Student: How does a small helical binder grip a site where hydrophobic side chains lie among charged groups and exposed backbone? The target is autophagy-related protein 8f from Arabidopsis thaliana.

Target sequence: MAKSSFKQEHDLEKRRAEAARIREKYPDRIPVIVEKAEKSDIPTIDKKKYLVPADLTVGQFVYVIRKRIKLSAEKAIFIFVDNVLPPAGALMSSVYEEKKDDDGFLYVTYSGENTFG

Starting binder: PFDEAAFLREFKGEELELAQILLTIFKMGGSAKDLEQLLKYFTPEEREQFRRVKEVYYRMKAAAQ

Tutor: It has to combine nonpolar packing with polar pairing, here mostly through its second and third helices. All structures and effects on binding are computed, not measured. Each step edits the template, meaning the best binder so far.

Student: Step one is Met28→Gly with Tyr41→Asn. Met28, in helix 2, nestles among target Val62, Phe78, Leu85, Pro86 and Ala88, while Tyr41, in helix 3, rests on target Gln60 and Tyr63. What happens?

Tutor: The predicted effect is strongly negative, and no reliable binding arrangement emerges. Lost packing is a plausible cause, though either edit could be responsible.

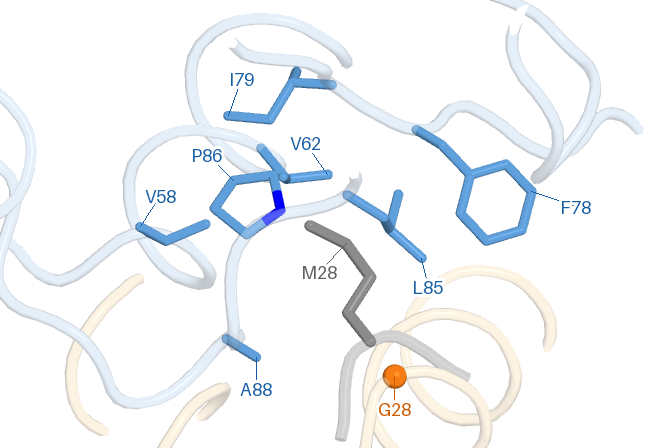
Met28→Gly overlaid on the template's pose near target Val62, Phe78 and Leu85, with the old side chain gray, the new residue orange and the target blue. Throughout, dashed lines are the polar contacts of just the one model drawn; the text follows the consensus of the predictions, so the two can differ.

Student: What about Glu17→Arg with Ile25→Ala in helix 2? Glu17 forms salt bridges with target Arg66 and Lys67, and Ile25 covers target Gly59 and Ala88.

Tutor: That design is far less likely to bind, by the model, and cannot be placed with confidence. Arginine may repel the positive pair, and alanine may leave a gap.

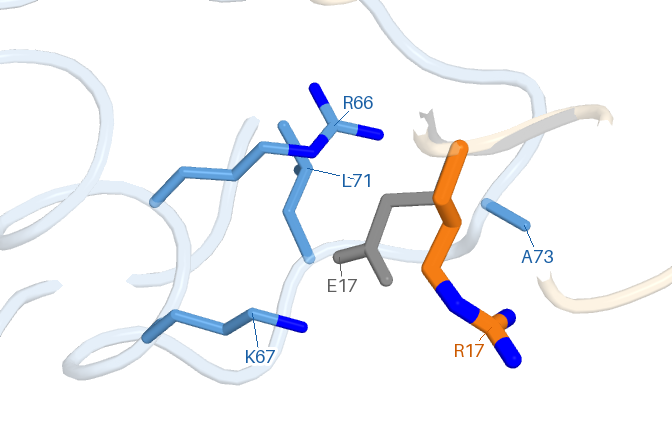
Glu17→Arg overlaid on the template's pose beside target Arg66 and Lys67.

Student: And Leu16→Arg? This helix 2 leucine lies against target Ala73 and Glu74.

Tutor: It is expected to reduce affinity sharply, leaving the binder's position uncertain. Despite the nearby glutamate, this spot seems to prefer nonpolar packing.

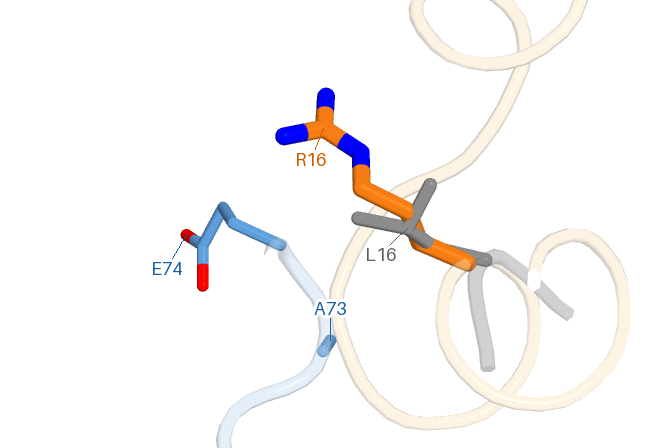
Leu16→Arg beside target Ala73 and Glu74.

Student: Next come Thr24→Ser and Phe42→Arg. Thr24, in helix 2, touches target Phe78, and Phe42, in the loop after helix 3, touches target Tyr63.

Tutor: Binding becomes much less likely, by the model, with no trustworthy complex. Both edits may weaken packing against aromatic rings, but their shares cannot be separated here.

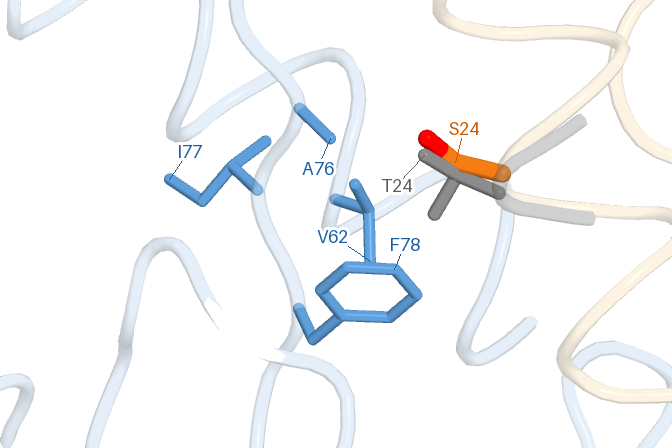
Thr24→Ser near target Ile77 and Phe78.

Student: How do Asp34→Asn and Phe42→Trp fare? Asp34, in helix 3, grazes target Ala88 and Gly89, while Phe42 meets target Tyr63.

Tutor: Their predicted effect is very negative, and the docking is unresolved. The lost charge, the larger ring or both could matter.

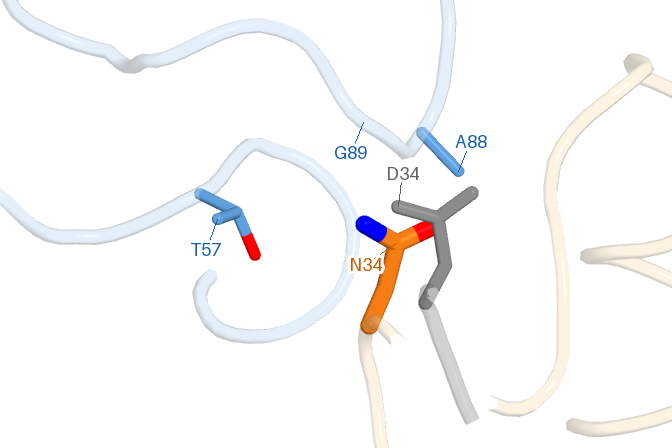
Asp34→Asn overlaid on the template's pose near target Thr57, Ala88 and Gly89.

Student: Take Met28→Ala with Phe42→Tyr, at the contacts with the target's Phe78 patch and Tyr63 respectively.

Tutor: The pair is expected to reduce affinity greatly, and no convincing fit appears. Alanine probably cannot fill the space methionine occupies, though tyrosine's hydroxyl may also cost something.

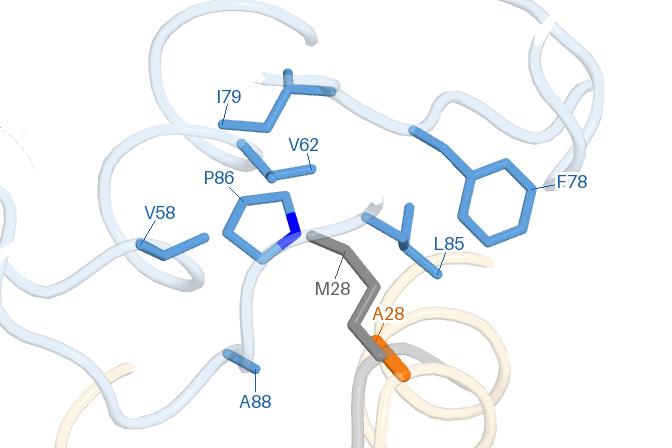
Met28→Ala overlaid on the template's pose among target Val62, Phe78 and Leu85.

Student: And Met28→Gly with Phe42→Tyr, at those same contacts?

Tutor: Again the design is far less likely to bind, by the model, with no dependable placement. Every step that shortens Met28 fares badly, which suggests it is an anchor, but each includes a second edit.

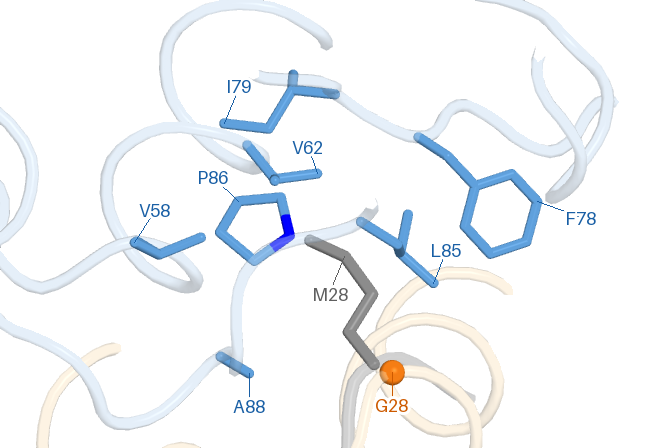
Met28→Gly overlaid on the template's pose near target Phe78, Pro86 and Ala88.

Student: What does Gly30→Met do? This glycine, in the loop after helix 2, only brushes target Ala88.

Tutor: It has a large negative predicted effect and yields no credible complex. So faint a contact doesn't explain that; perhaps the turn needs backbone angles that glycine adopts most easily.

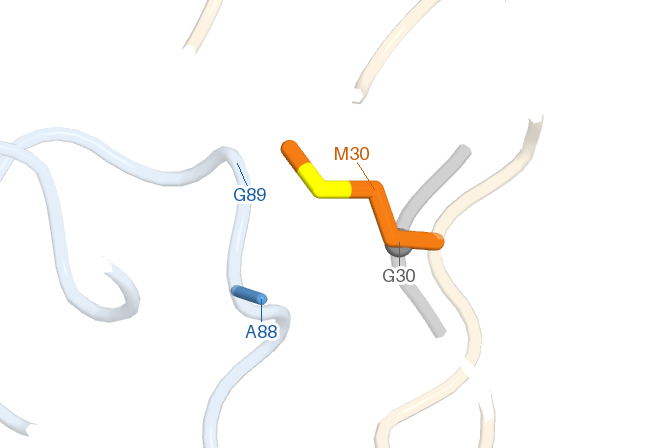
Gly30→Met beside target Ala88 and Gly89.

Student: Then Gln37→Arg, in helix 3, where the binder's backbone hydrogen-bonds to target Gln60?

Tutor: This edit is expected to enhance affinity, so the variant replaces the starting design as the template. Arg37 keeps the backbone bond and also leans on target Thr57, so its longer reach may be what helps.

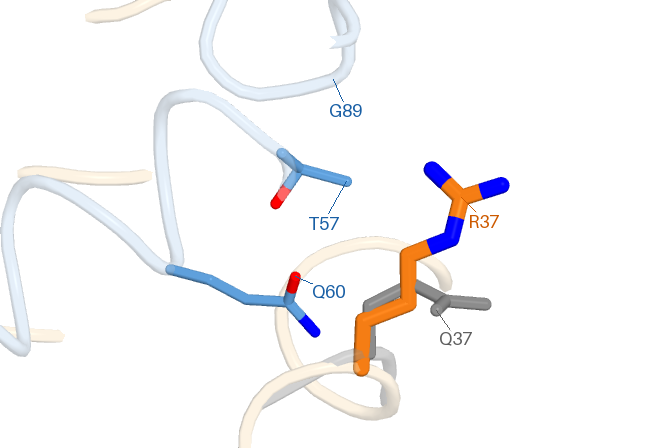
Gln37→Arg near target Thr57 and Gln60.

Student: Now Tyr41→Ile with Phe42→Met. Both old rings contact target Tyr63, and Tyr41 also meets target Gln60.

Tutor: The design is far more likely to bind, by the model, and both edits join Arg37 in the template. The new residues keep the same partners, and binder Glu46 gains a hydrogen bond to target Tyr63. Less bulky hydrophobic side chains may fit around that ring better, although neither edit can be credited alone.

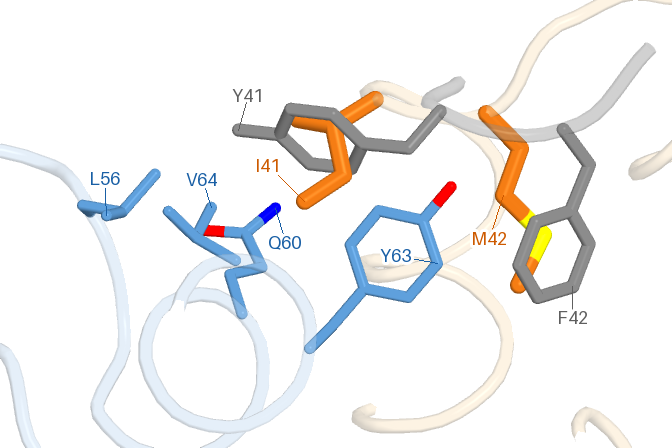
Tyr41→Ile and Phe42→Met around target Gln60, Tyr63 and Val64.

Student: What of Gln20→Asn with Gln49→Gly? Gln20, in helix 2, lies along target Glu74, Lys75 and Ala76 and hydrogen-bonds to the Glu74 backbone. Gln49, in helix 4, has no consistent target contact.

Tutor: The predicted effect is neutral, so the template stays. Asn20 loses that packing but bonds to the backbone of target Ala73, while binder Glu46 settles against target Tyr63. The gains may offset the losses.

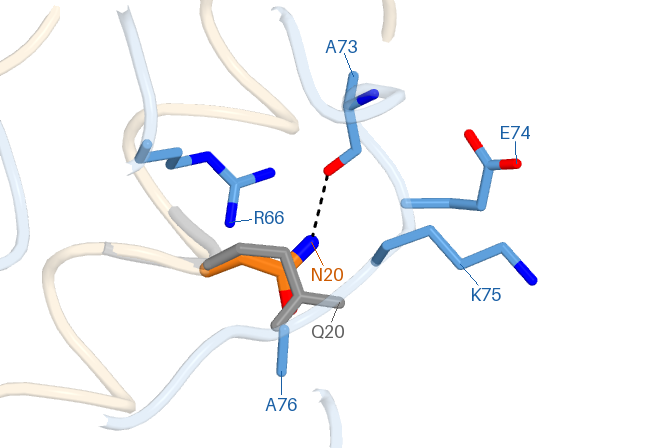
Gln20→Asn beside target Ala73, Glu74 and Lys75.

Student: Consider Thr24→Ser with Ile25→Phe. Thr24 sits against target Phe78, and Ile25 against target Gly59 and Ala88.

Tutor: Together they are expected to reduce affinity. Those contacts persist, binder Asp34 now rests on target Gly89, and binder Arg37 bonds to the backbone of target Asp55. The contacts therefore don't explain the decline.

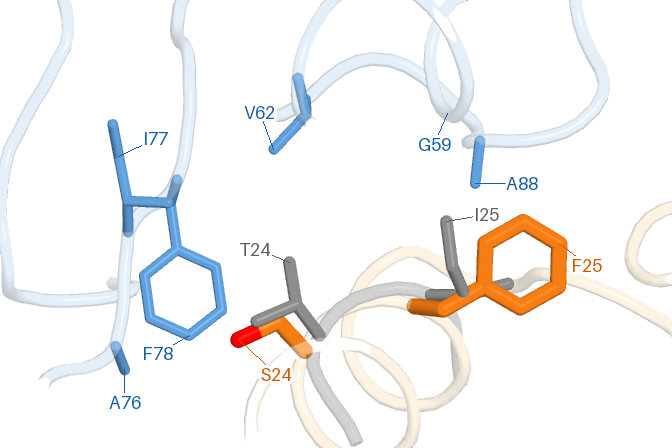
Thr24→Ser and Ile25→Phe near target Gly59, Phe78 and Ala88.

Student: And Asp34→Gln, where aspartate skims target Ala88 and Gly89?

Tutor: Its predicted effect is negative, although Gln34 presses against target Gly89 and binder Arg37 again bonds to the target's Asp55 backbone. Aspartate's charge may matter in a way these contacts miss, which would also fit the earlier asparagine variant.

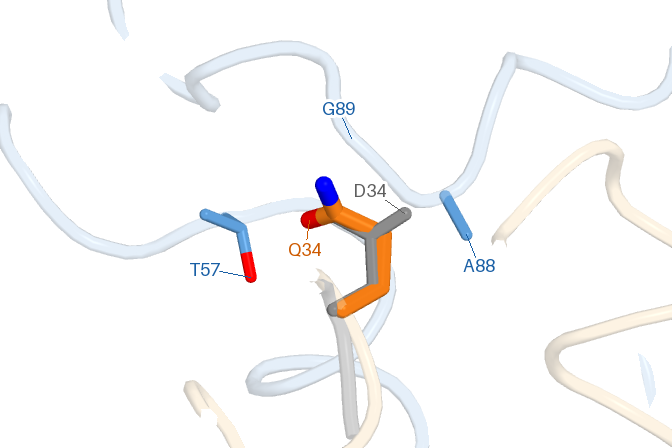
Asp34→Gln near target Thr57, Ala88 and Gly89.

Student: What about Thr24→Ser alone, at the contact with target Phe78?

Tutor: It makes the design less likely to bind, by the model. Serine still touches that ring and adds a hydrogen bond to the backbone of target Ile77. Threonine's methyl group apparently offers more, perhaps through a snugger fit.

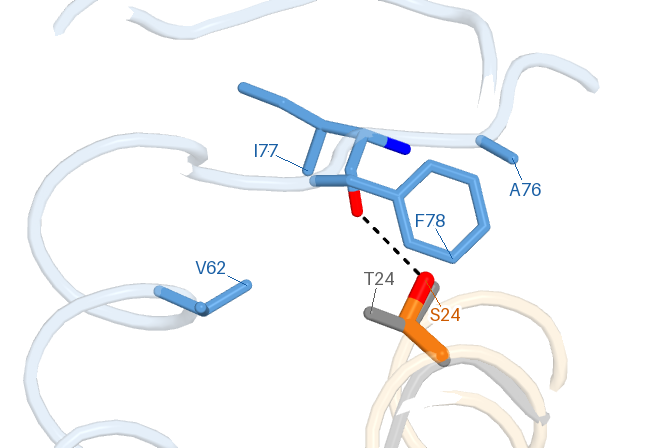
Thr24→Ser beside target Val62, Ile77 and Phe78.

Student: How about Val56→Ile, at a helix 4 position with no lasting target contact?

Tutor: Expected affinity is about unchanged, and the template keeps valine. Isoleucine also stays clear of the target, which probably explains it.

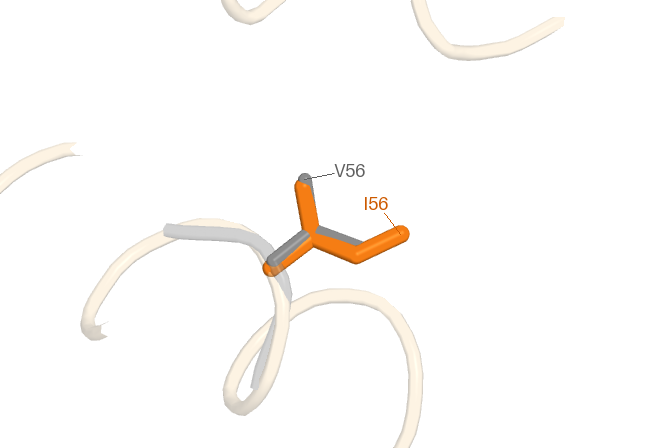
Val56→Ile, with no target residue near enough to show.

Student: And Gln20→Leu, replacing the side chain that lines target Glu74 to Ala76 and bonds to the backbone there?

Tutor: The predicted effect is negative. Leucine still touches target Glu74 and Lys75, but loses Ala76 and the hydrogen bond. Since the asparagine variant keeps a backbone bond and is tolerated, a donor seems useful here.

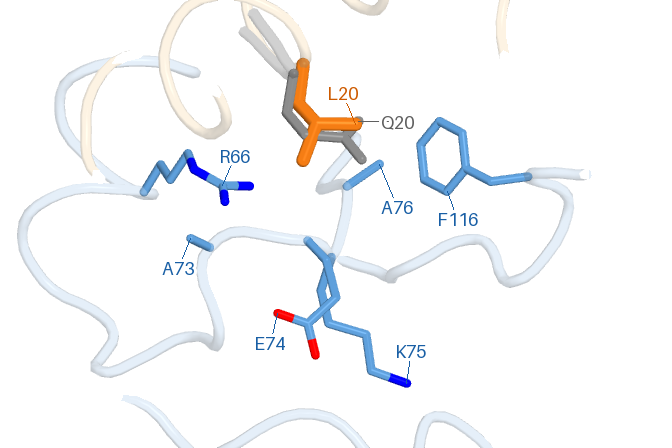
Gln20→Leu beside target Glu74, Lys75 and Ala76.

Student: What follows from Asp34→Gln with Lys40→Arg? Asp34 lightly touches target Ala88 and Gly89, while Lys40, also in helix 3, has no regular target partner.

Tutor: The pair is expected to reduce affinity. Gln34 sits more firmly on both residues, Arg40 grazes target Gln60, and binder Arg37 bonds to the target's Asp55 backbone, but binder Gln20 loses target Ala76. Asp34→Gln is unfavorable alone, so it may account for the result.

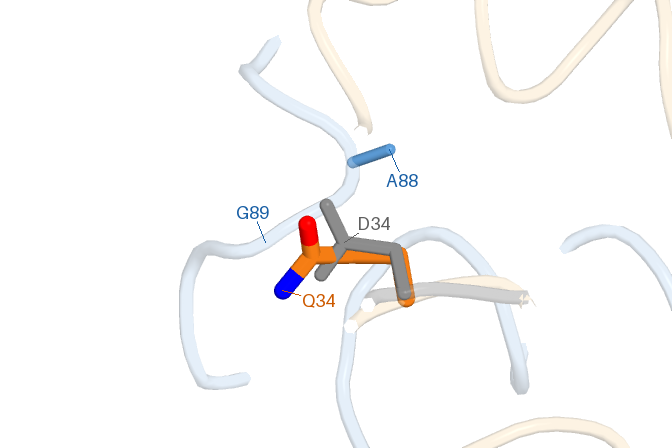
Asp34→Gln beside target Ala88 and Gly89.

Student: Which design is best overall?

Tutor: The template carrying Gln37→Arg, Tyr41→Ile and Phe42→Met, which is far more likely to bind than the start, by the model.

Its sequence: PFDEAAFLREFKGEELELAQILLTIFKMGGSAKDLERLLKIMTPEEREQFRRVKEVYYRMKAAAQ

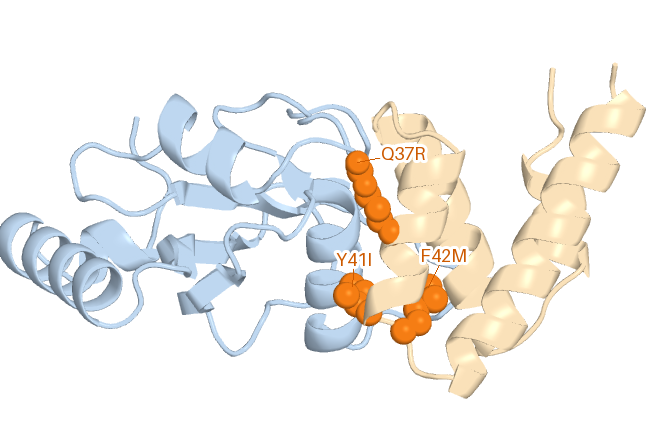
The whole final complex, with the target pale blue, the binder pale orange and side chains that differ from the start as orange spheres.

Student: So what does this target want from a binder?

Tutor: Along helix 2, the predictions favor nonpolar packing: Leu16 against target Ala73, Ile21 against target Tyr63, Thr24 against target Phe78, Ile25 over target Gly59, and the long Met28 in the hydrophobic patch. Around target Tyr63, they prefer binder Ile41 and Met42 to the aromatic pair, alongside Leu38.

The favored design supports this with acidic Glu17 and Glu46 facing the target's Arg66 and Lys67 region, an amide at binder position 20 bonding to target backbone, and Arg37 reaching target Thr57.

In the binder, the predictions argue against arginine at 16, leucine at 20, serine at 24, methionine at 30 and glutamine at 34. Shortening Met28, reversing the charge at 17, or putting arginine or a larger aromatic at 42 also looks risky, though that evidence comes from paired edits. An extra contact does not by itself mean better predicted binding.